The target was a HIT domain-containing protein from Hyphomicrobiales.

Target sequence: MFTLDPRLQADSTEVCTLDNVQVRLMNDARYWWLVLVPEVKDAVEWHHLEPDMQHRLFDLAAHSAGIVEELAAADKMNIAALGNMVRQLHVHVIARHEGDAAWPGPVWGVGESLDYEVPIRATRTQSLQALLQVR

Starting minibinder sequence: MKKSKKQKKEVKVLEEQKKEVKNLIKALRKANEELGDPEYDKKLDELGKKFEKVFKEAVYDDGLTDEEFEKKADQLFDIRMKIIHLQ

Here is the predicted structure of the unmutated complex.
Amino acid sequence: MFTLDPRLQADSTEVCTLDNVQVRLMNDARYWWLVLVPEVKDAVEWHHLEPDMQHRLFDLAAHSAGIVEELAAADKMNIAALGNMVRQLHVHVIARHEGDAAWPGPVWGVGESLDYEVPIRATRTQSLQALLQVR
Amino acid sequence: MKKSKKQKKEVKVLEEQKKEVKNLIKALRKANEELGDPEYDKKLDELGKKFEKVFKEAVYDDGLTDEEFEKKADQLFDIRMKIIHLQ
Repeated sequence: MFTLDPRLQADSTEVCTLDNVQVRLMNDARYWWLVLVPEVKDAVEWHHLEPDMQHRLFDLAAHSAGIVEELAAADKMNIAALGNMVRQLHVHVIARHEGDAAWPGPVWGVGESLDYEVPIRATRTQSLQALLQVR
Repeated sequence: MKKSKKQKKEVKVLEEQKKEVKNLIKALRKANEELGDPEYDKKLDELGKKFEKVFKEAVYDDGLTDEEFEKKADQLFDIRMKIIHLQ
């Protein structure tokens, strides 16, 4: 059975699940930052997935990037799969703005995370749910 | 009257939510553009205008008690939920 890595669970909030991929919002209010987690037992690398799931994960990453770009009014999107610390396969989809905390570098290791005000996290997760589930 | 310390903190959150609701409405219009449903667009516009009205009442009336302010904040939440579930 698939089990979400405890660190991903602790560091993010569930948004929805689409085609066996969890969509989660990272708990850092500095960014519109999603992680996509394919619900595949013991998945570590994208290329280890069955081809069909590889393609679905790619399509969802692109789809969610378009949604987040609109919701965040982003200047750029970053998409990456980095797993040296959390080995469970997860794909980052992050809206970037010129002058954001890490601009122009990647967000990893820069500054301290900012806790969400509850209404802001709720609004972002609900907006993402509504847009991601529109066909 | 002046806004309470609690109200001043919440106004900052409401201002951020207003920006994000504006982006949400724009995104929803784009996502549903091909359907060309004038009733959907009309209802979405009405909800957006209602949100703006209640936002102004909450933010620009310094005479609200904390209870009255919270009722306005609850109305804003309800309008957001209606926007999200309009389909």

All structures and binding outcomes here were estimated by computation, and none was measured.

The first candidate, Asn23Arg in the binder's first helix, was predicted to impair binding severely. Asn23 had rested against the target's Leu71 and hydrogen-bonded to its backbone. With arginine, no reliable complex could be modelled. A long, charged side chain was probably a poor substitute for a short amide so close to the target's main chain.

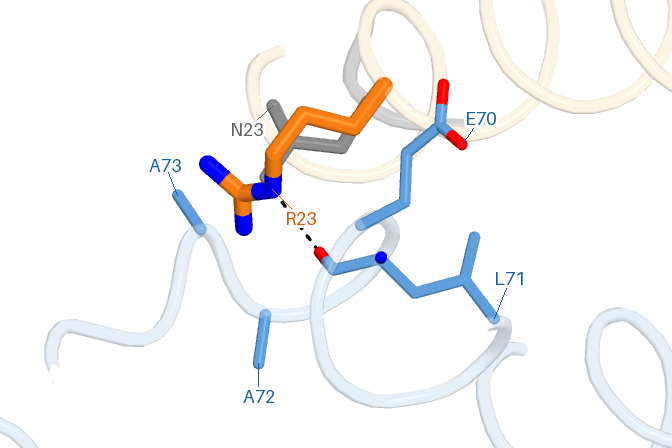
Asn23Arg is shown with the old side chain in gray, the new one in orange and target residues Glu70 to Ala73 in blue. Here and below, any dashes link polar atoms that lie close in one sampled model; only those that persist from model to model count as bonds in the text.

Asn23Gly, also made on the starting design, brought a large predicted loss of binding. The binder again had no dependable placement. Glycine has no side chain to offer the target's Leu71, and its flexibility tends to destabilize helices, so either effect may have contributed.

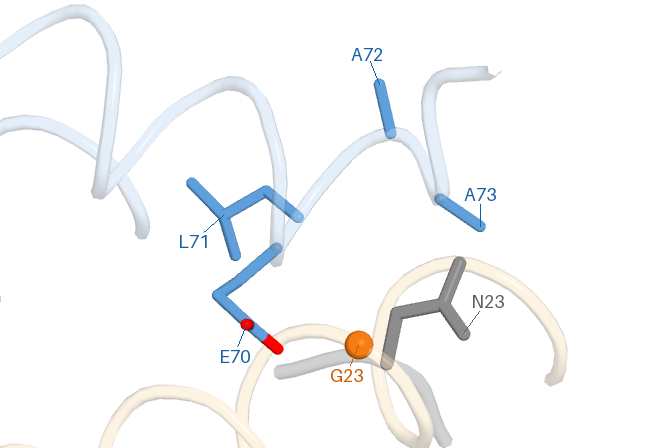
Asn23Gly is shown beside target residues Glu70, Leu71, Ala72 and Ala73.

Glu20Asp, about a turn earlier in the same helix, was predicted to improve binding and became the running best. Glu20 had touched the target's Trp32 and Arg124, forming a salt bridge with the arginine. Aspartate, one methylene shorter, gave up Trp32 but kept both the packing and the bridge with Arg124, while the binder's Arg80 gained packing against the target's Thr123. The shorter acid may have let the surfaces settle together while preserving the charge pair.

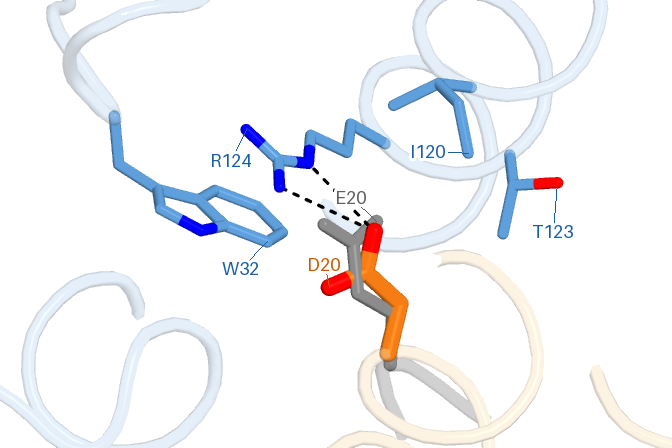
Glu20Asp appears among target residues Trp32, Ile120, Thr123 and Arg124.

Combining Gln17Ser with Leu24Arg was predicted to impair binding greatly. In the running best, these first-helix residues met largely nonpolar partners: Gln17 lay against the target's Ile120, and Leu24 against its Leu71 and Ser127. The candidate yielded no trustworthy arrangement. Putting a charge beside the target's leucine was a plausible cause, but its effect could not be separated from the shortening at position 17.

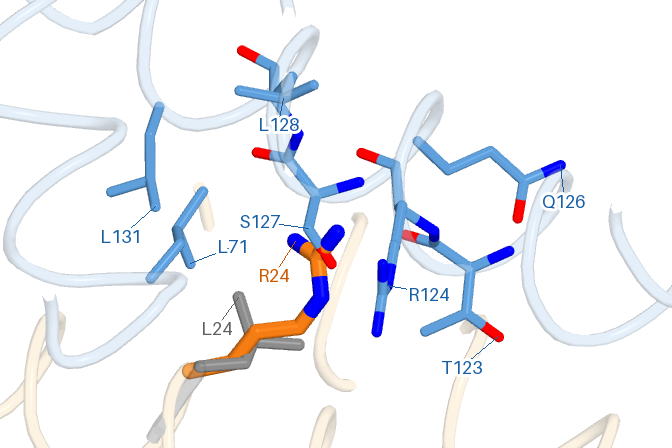
Leu24Arg is overlaid on the earlier design's pose, near target residues Leu71, Ser127 and Leu131.

Gln17Val alone gave a large predicted improvement in binding and was carried forward with Asp20. Where glutamine had packed only against the target's Ile120, valine engaged Pro119 as well. The binder's Asp20 also reached the target's Trp32, and its Phe77 met Pro119. A compact hydrocarbon side chain apparently suited this proline and isoleucine patch.

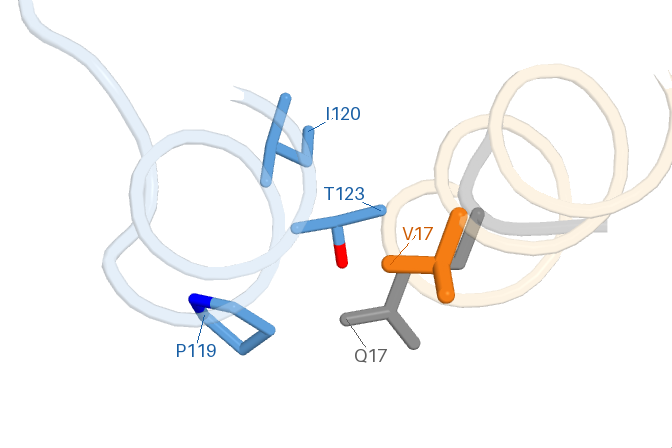
Gln17Val is drawn with target residues Pro119, Ile120 and Thr123.

A candidate carrying Asn23Gln and Ala27Ser was predicted to impair binding. Gln23 still touched the target's Leu71, but its hydrogen bond moved from that residue's backbone to the backbone of Glu70. Ser27, a turn further along, kept alanine's contact with the target's Leu131, while the binder's Asp20 lost the target's Trp32. Either the redirected amide or a hydroxyl beside leucine could have been responsible.

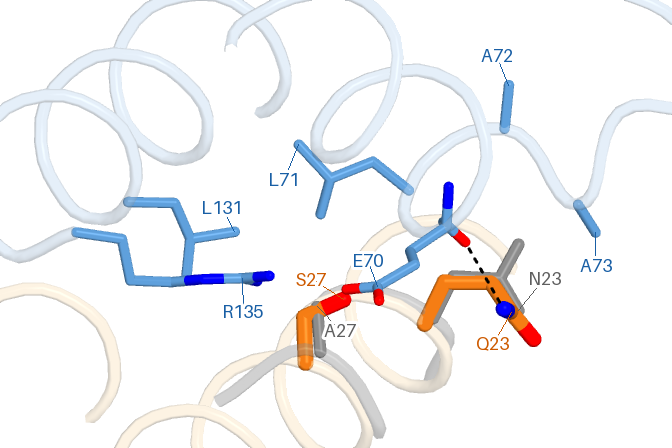
Asn23Gln and Ala27Ser are shown with target residues including Glu70, Leu71 and Leu131.

With Leu24Glu, predicted binding fell sharply. Glutamate hydrogen-bonded to the target's Ser127 but surrendered leucine's packing against Leu71 and Ser127. The binder's Arg80 exchanged its bond to the target's Pro119 backbone for bonds to Gln126, Ser127 and the Thr123 backbone. Binder residues Val17 and Asp20 also parted from the target's Pro119 and Trp32, respectively. The added hydrogen bonds seemingly could not repay the lost packing and the cost of drawing a carboxylate out of water.

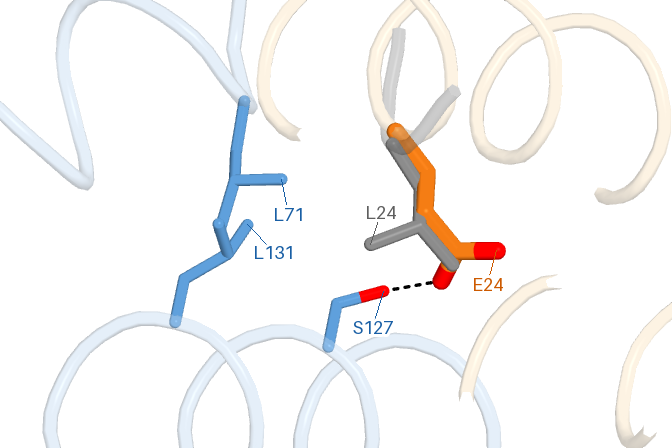
Leu24Glu appears beside target residues Leu71, Ser127 and Leu131.

Ser4Thr together with Val17Glu was predicted to impair binding. Position 4, in a binder loop, made no lasting contact with either side chain. Glu17 still lay against the target's Pro119 and Ile120, but the binder's Val13 lost Pro119, and its Asp20 lost packing against the target's Trp32 and Arg124. The binder's His85 gained a hydrogen bond to the target's Gln126. A charge on the nonpolar patch seemed the likelier fault, though neither swap was tested alone.

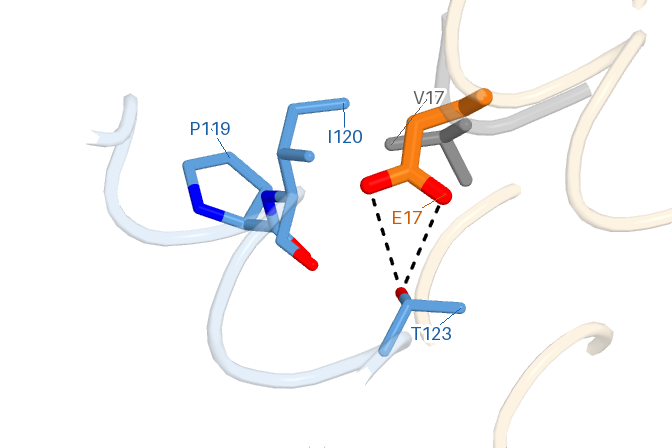
Val17Glu is shown with target residues Pro119, Ile120 and Thr123.

Pairing Leu24Tyr with Ile84Phe left predicted binding essentially unchanged, and the running best stood. Tyr24 kept the target's Leu71 and Ser127 and extended to Ala130 and Leu131. In the third helix, Phe84 added the target's Thr123 and Ser127 to isoleucine's contact with Gln126. The binder's Ala27, however, lost the target's Leu131. The aromatic rings were accommodated together, but their wider reach brought no net benefit.

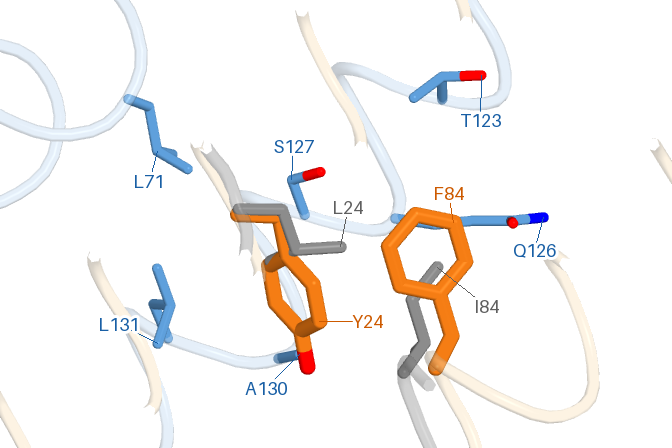
Leu24Tyr and Ile84Phe are drawn with target residues Leu71, Thr123, Gln126, Ser127, Ala130 and Leu131.

Gln75Glu, in the third helix, made no appreciable difference to predicted binding and was not retained. Neither side chain engaged the target steadily, which presumably explained why the extra charge mattered so little.

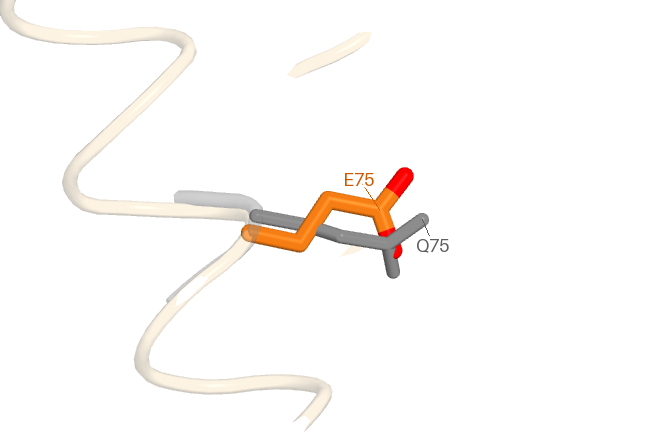
Gln75Glu is shown with no target residue near enough to be drawn.

The swap Asp20Asn was predicted to impair binding. Aspartate had packed against the target's Trp32 and Arg124 and formed a salt bridge with the latter, whereas asparagine only grazed these residues, Ile120 and Thr123. The binder's Val17 also lost the target's Ile120. The amide was similar in size but uncharged, and it apparently offered nothing in place of the ion pair.

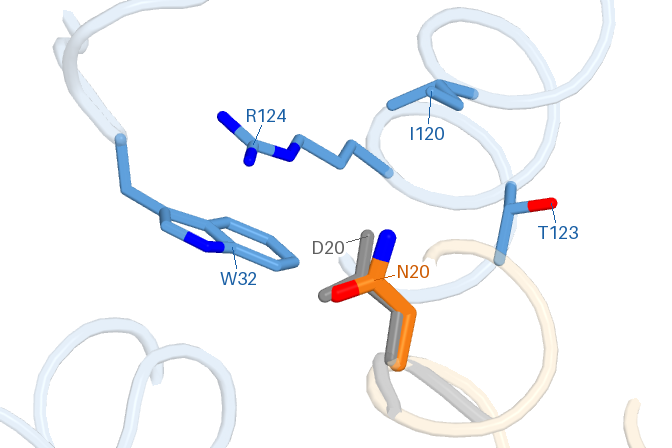
Asp20Asn appears among target residues Trp32, Ile120, Thr123 and Arg124.

Asp20Glu, which restored the starting residue, weakened predicted binding. Glutamate kept the same target partners, Trp32 and Arg124, and the salt bridge. The losses lay elsewhere, as binder residues Val17 and Met81 separated from the target's Ile120 and Gln126, respectively. This agreed with the earlier comparison of the acids and suggested that the longer one maintained its bridge at the expense of surrounding packing.

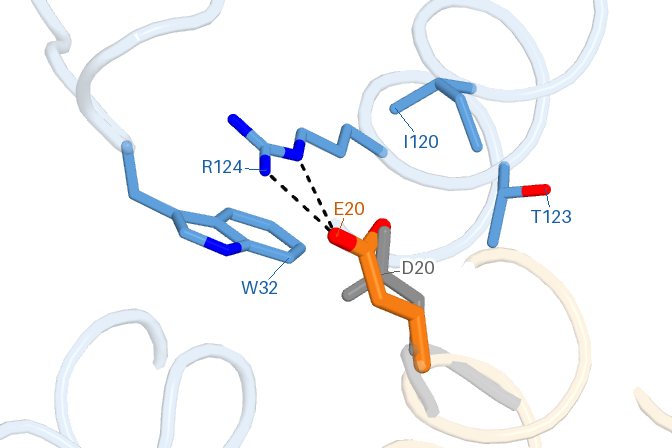
Asp20Glu is drawn beside target residues Trp32, Ile120, Thr123 and Arg124.

Leu24Lys was predicted to impair binding severely. Leucine had fitted against the target's Leu71 and Ser127, but with lysine no convincing bound structure emerged. Since glutamate had also fared very badly here, the site appeared to reject charge of either sign.

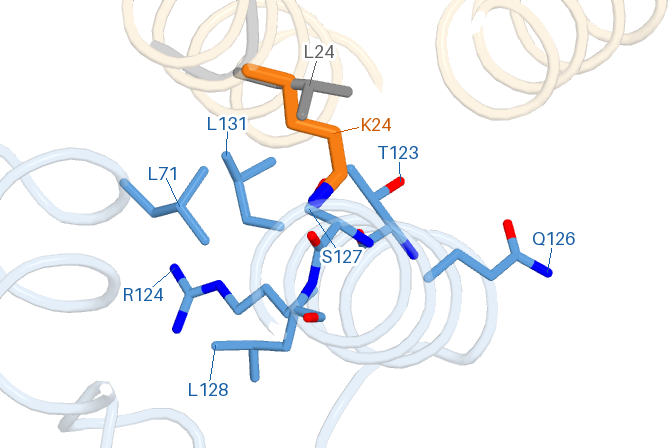
Leu24Lys is superimposed on the earlier design's pose, near target residues Leu71, Ser127 and Leu131.

For Val13Tyr, in the first helix, the prediction was a large loss of binding. Valine had nestled against the target's Glu117, Pro119 and Ile120. Tyrosine kept only Glu117, adding a hydrogen bond to it. The binder's Val17 also lost the target's Pro119 and Ile120, and its Asp20 lost the target's Trp32. The ring was probably too bulky, lifting this stretch of helix off the nonpolar patch.

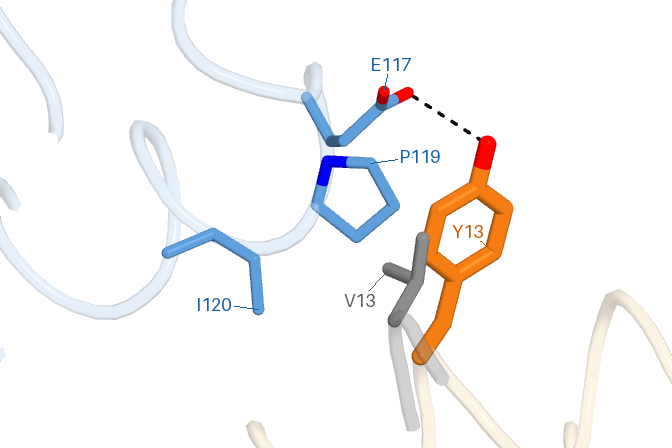
Val13Tyr is shown with target residues Glu117, Pro119 and Ile120.

The candidate combining Asp20Glu and Ile84Lys was predicted to impair binding greatly. It could not be placed with confidence, leaving the fate of Asp20's bridge to the target's Arg124, and of Ile84's packing against its Gln126, unknown. Asp20Glu alone had been less damaging, so lysine probably added to the harm, perhaps by putting a charge where a nonpolar side chain had packed.

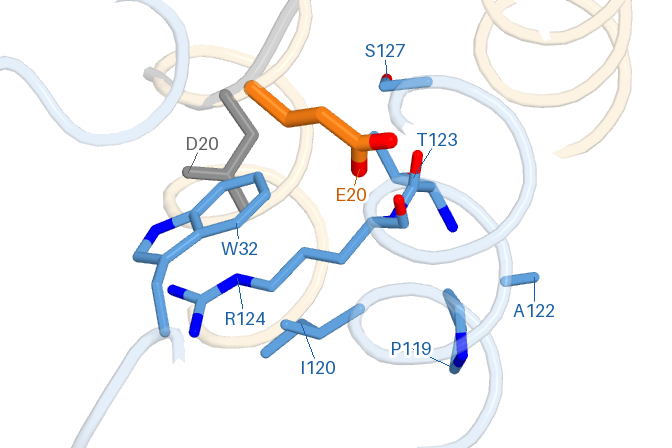
Asp20Glu is overlaid on the earlier design's pose, with target residues including Trp32, Thr123 and Arg124.

Asp20Val left predicted binding about level, so aspartate stayed. Valine gave up the target's Arg124, salt bridge included, and packed against Trp32 and Thr123. The binder's Leu24 gained the target's Leu131, while its Val17 lost the target's Ile120 and its Arg80 lost the bond to the target's Pro119 backbone. The ion pair thus appeared replaceable when a short side chain supplied nonpolar packing instead, as asparagine had not.

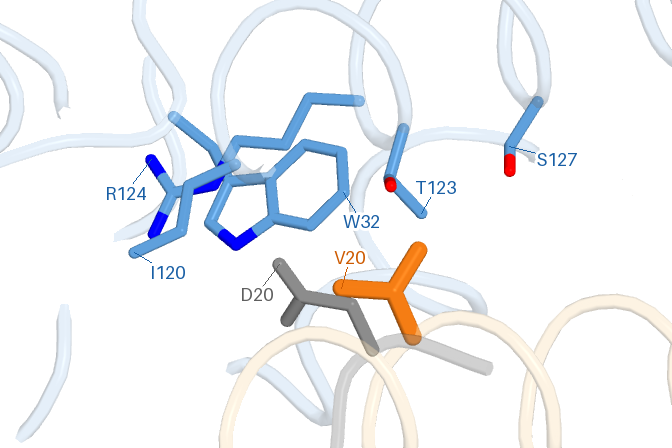
Asp20Val appears among target residues Trp32, Ile120, Thr123, Arg124 and Ser127.

Leu24Trp was predicted to impair binding. Tryptophan retained the target's Leu71 and Ser127 and spread onto Thr123, Gln126 and Ala130. Meanwhile, binder residues Asp20 and Met81 lost their packing against the target's Arg124 and Gln126, respectively. The large indole may have crowded its neighbours, although it cost less than a charge at this position.

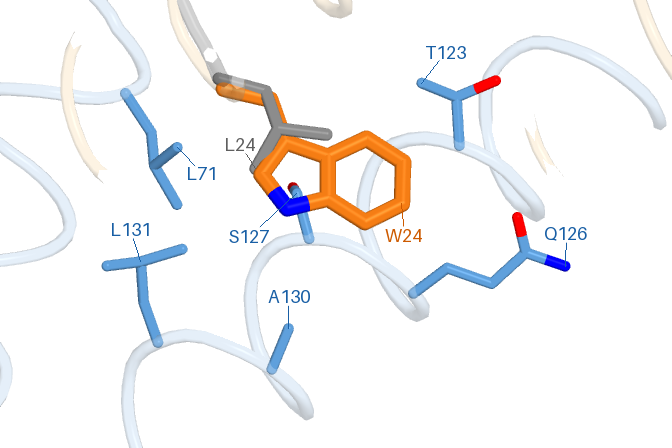
Leu24Trp is drawn with target residues Leu71, Thr123, Gln126, Ser127, Ala130 and Leu131.

Val17Gln with Arg80His was predicted to improve binding, and both swaps entered the running best. Gln17 merely brushed the target's Ile120, where valine had packed against both Pro119 and Ile120. In the third helix, His80 stayed against the target's Thr123 but gave up arginine's hydrogen bonds to that residue and the Pro119 backbone. The binder's Phe77 gained the target's Ala122 and Thr123, and its Ile84 also reached Thr123. Conversely, the binder's Val13 lost the target's Pro119, and its Asp20 lost packing against the target's Trp32 and Arg124.

With Arg80 present, glutamine at position 17 had been far inferior to valine, so the comparison pointed to histidine as the source of the gain. Its more compact side chain may have allowed the third helix to lie closer to the target. Val17 and His80 were never tested together.

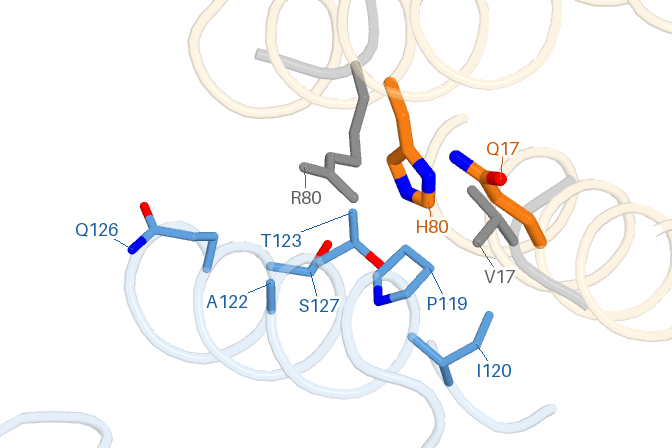
Arg80His and Val17Gln are shown with target residues Pro119, Ile120, Ala122, Thr123, Gln126 and Ser127.

That candidate was the best overall, with a confidently modelled interface and far better predicted binding than the start. Because position 17 had returned to glutamine, it differed from the starting design only by Glu20Asp and Arg80His.

Final sequence: MKKSKKQKKEVKVLEEQKKDVKNLIKALRKANEELGDPEYDKKLDELGKKFEKVFKEAVYDDGLTDEEFEKKADQLFDIHMKIIHLQ

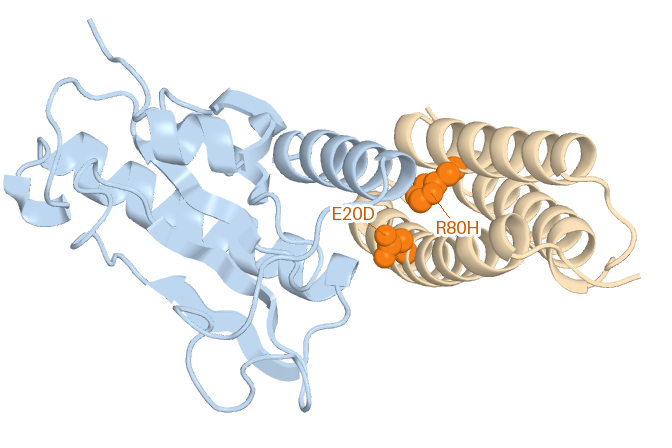
The whole final complex is shown with the target in pale blue, the binder in pale orange and the side chains changed by Glu20Asp and Arg80His as orange spheres.

The predictions favored a binder that laid compact side chains from its first and third helices along the target's helix from Pro119 to Leu131. On the first helix, they favored valine at position 13 against the target's Ile120, asparagine at 23 bonded to the target's Leu71 backbone, and leucine at 24 against that same residue. Position 20 did best with a short side chain, either aspartate paired with the target's Arg124 or valine packed nearby, and valine was preferred at 17 while Arg80 was present. In the final model, binder residues Glu16 and Lys30 added salt bridges to the target's Arg124 and Glu70, and Leu28 met the target's Leu131, though none was varied.

On the third helix, the predictions favored histidine at 80 against the target's Thr123, amid the binder's nonpolar Phe77, Met81 and Ile84, with His85 bonded to the target's Gln126. They disfavored charge or tryptophan at binder position 24, tyrosine at 13, arginine or glycine at 23, and glutamate or asparagine at 20. Paired swaps also cast doubt on charge at 17 and 84. Extra hydrogen bonds or wider contact generally brought no predicted advantage when they displaced the packing around them.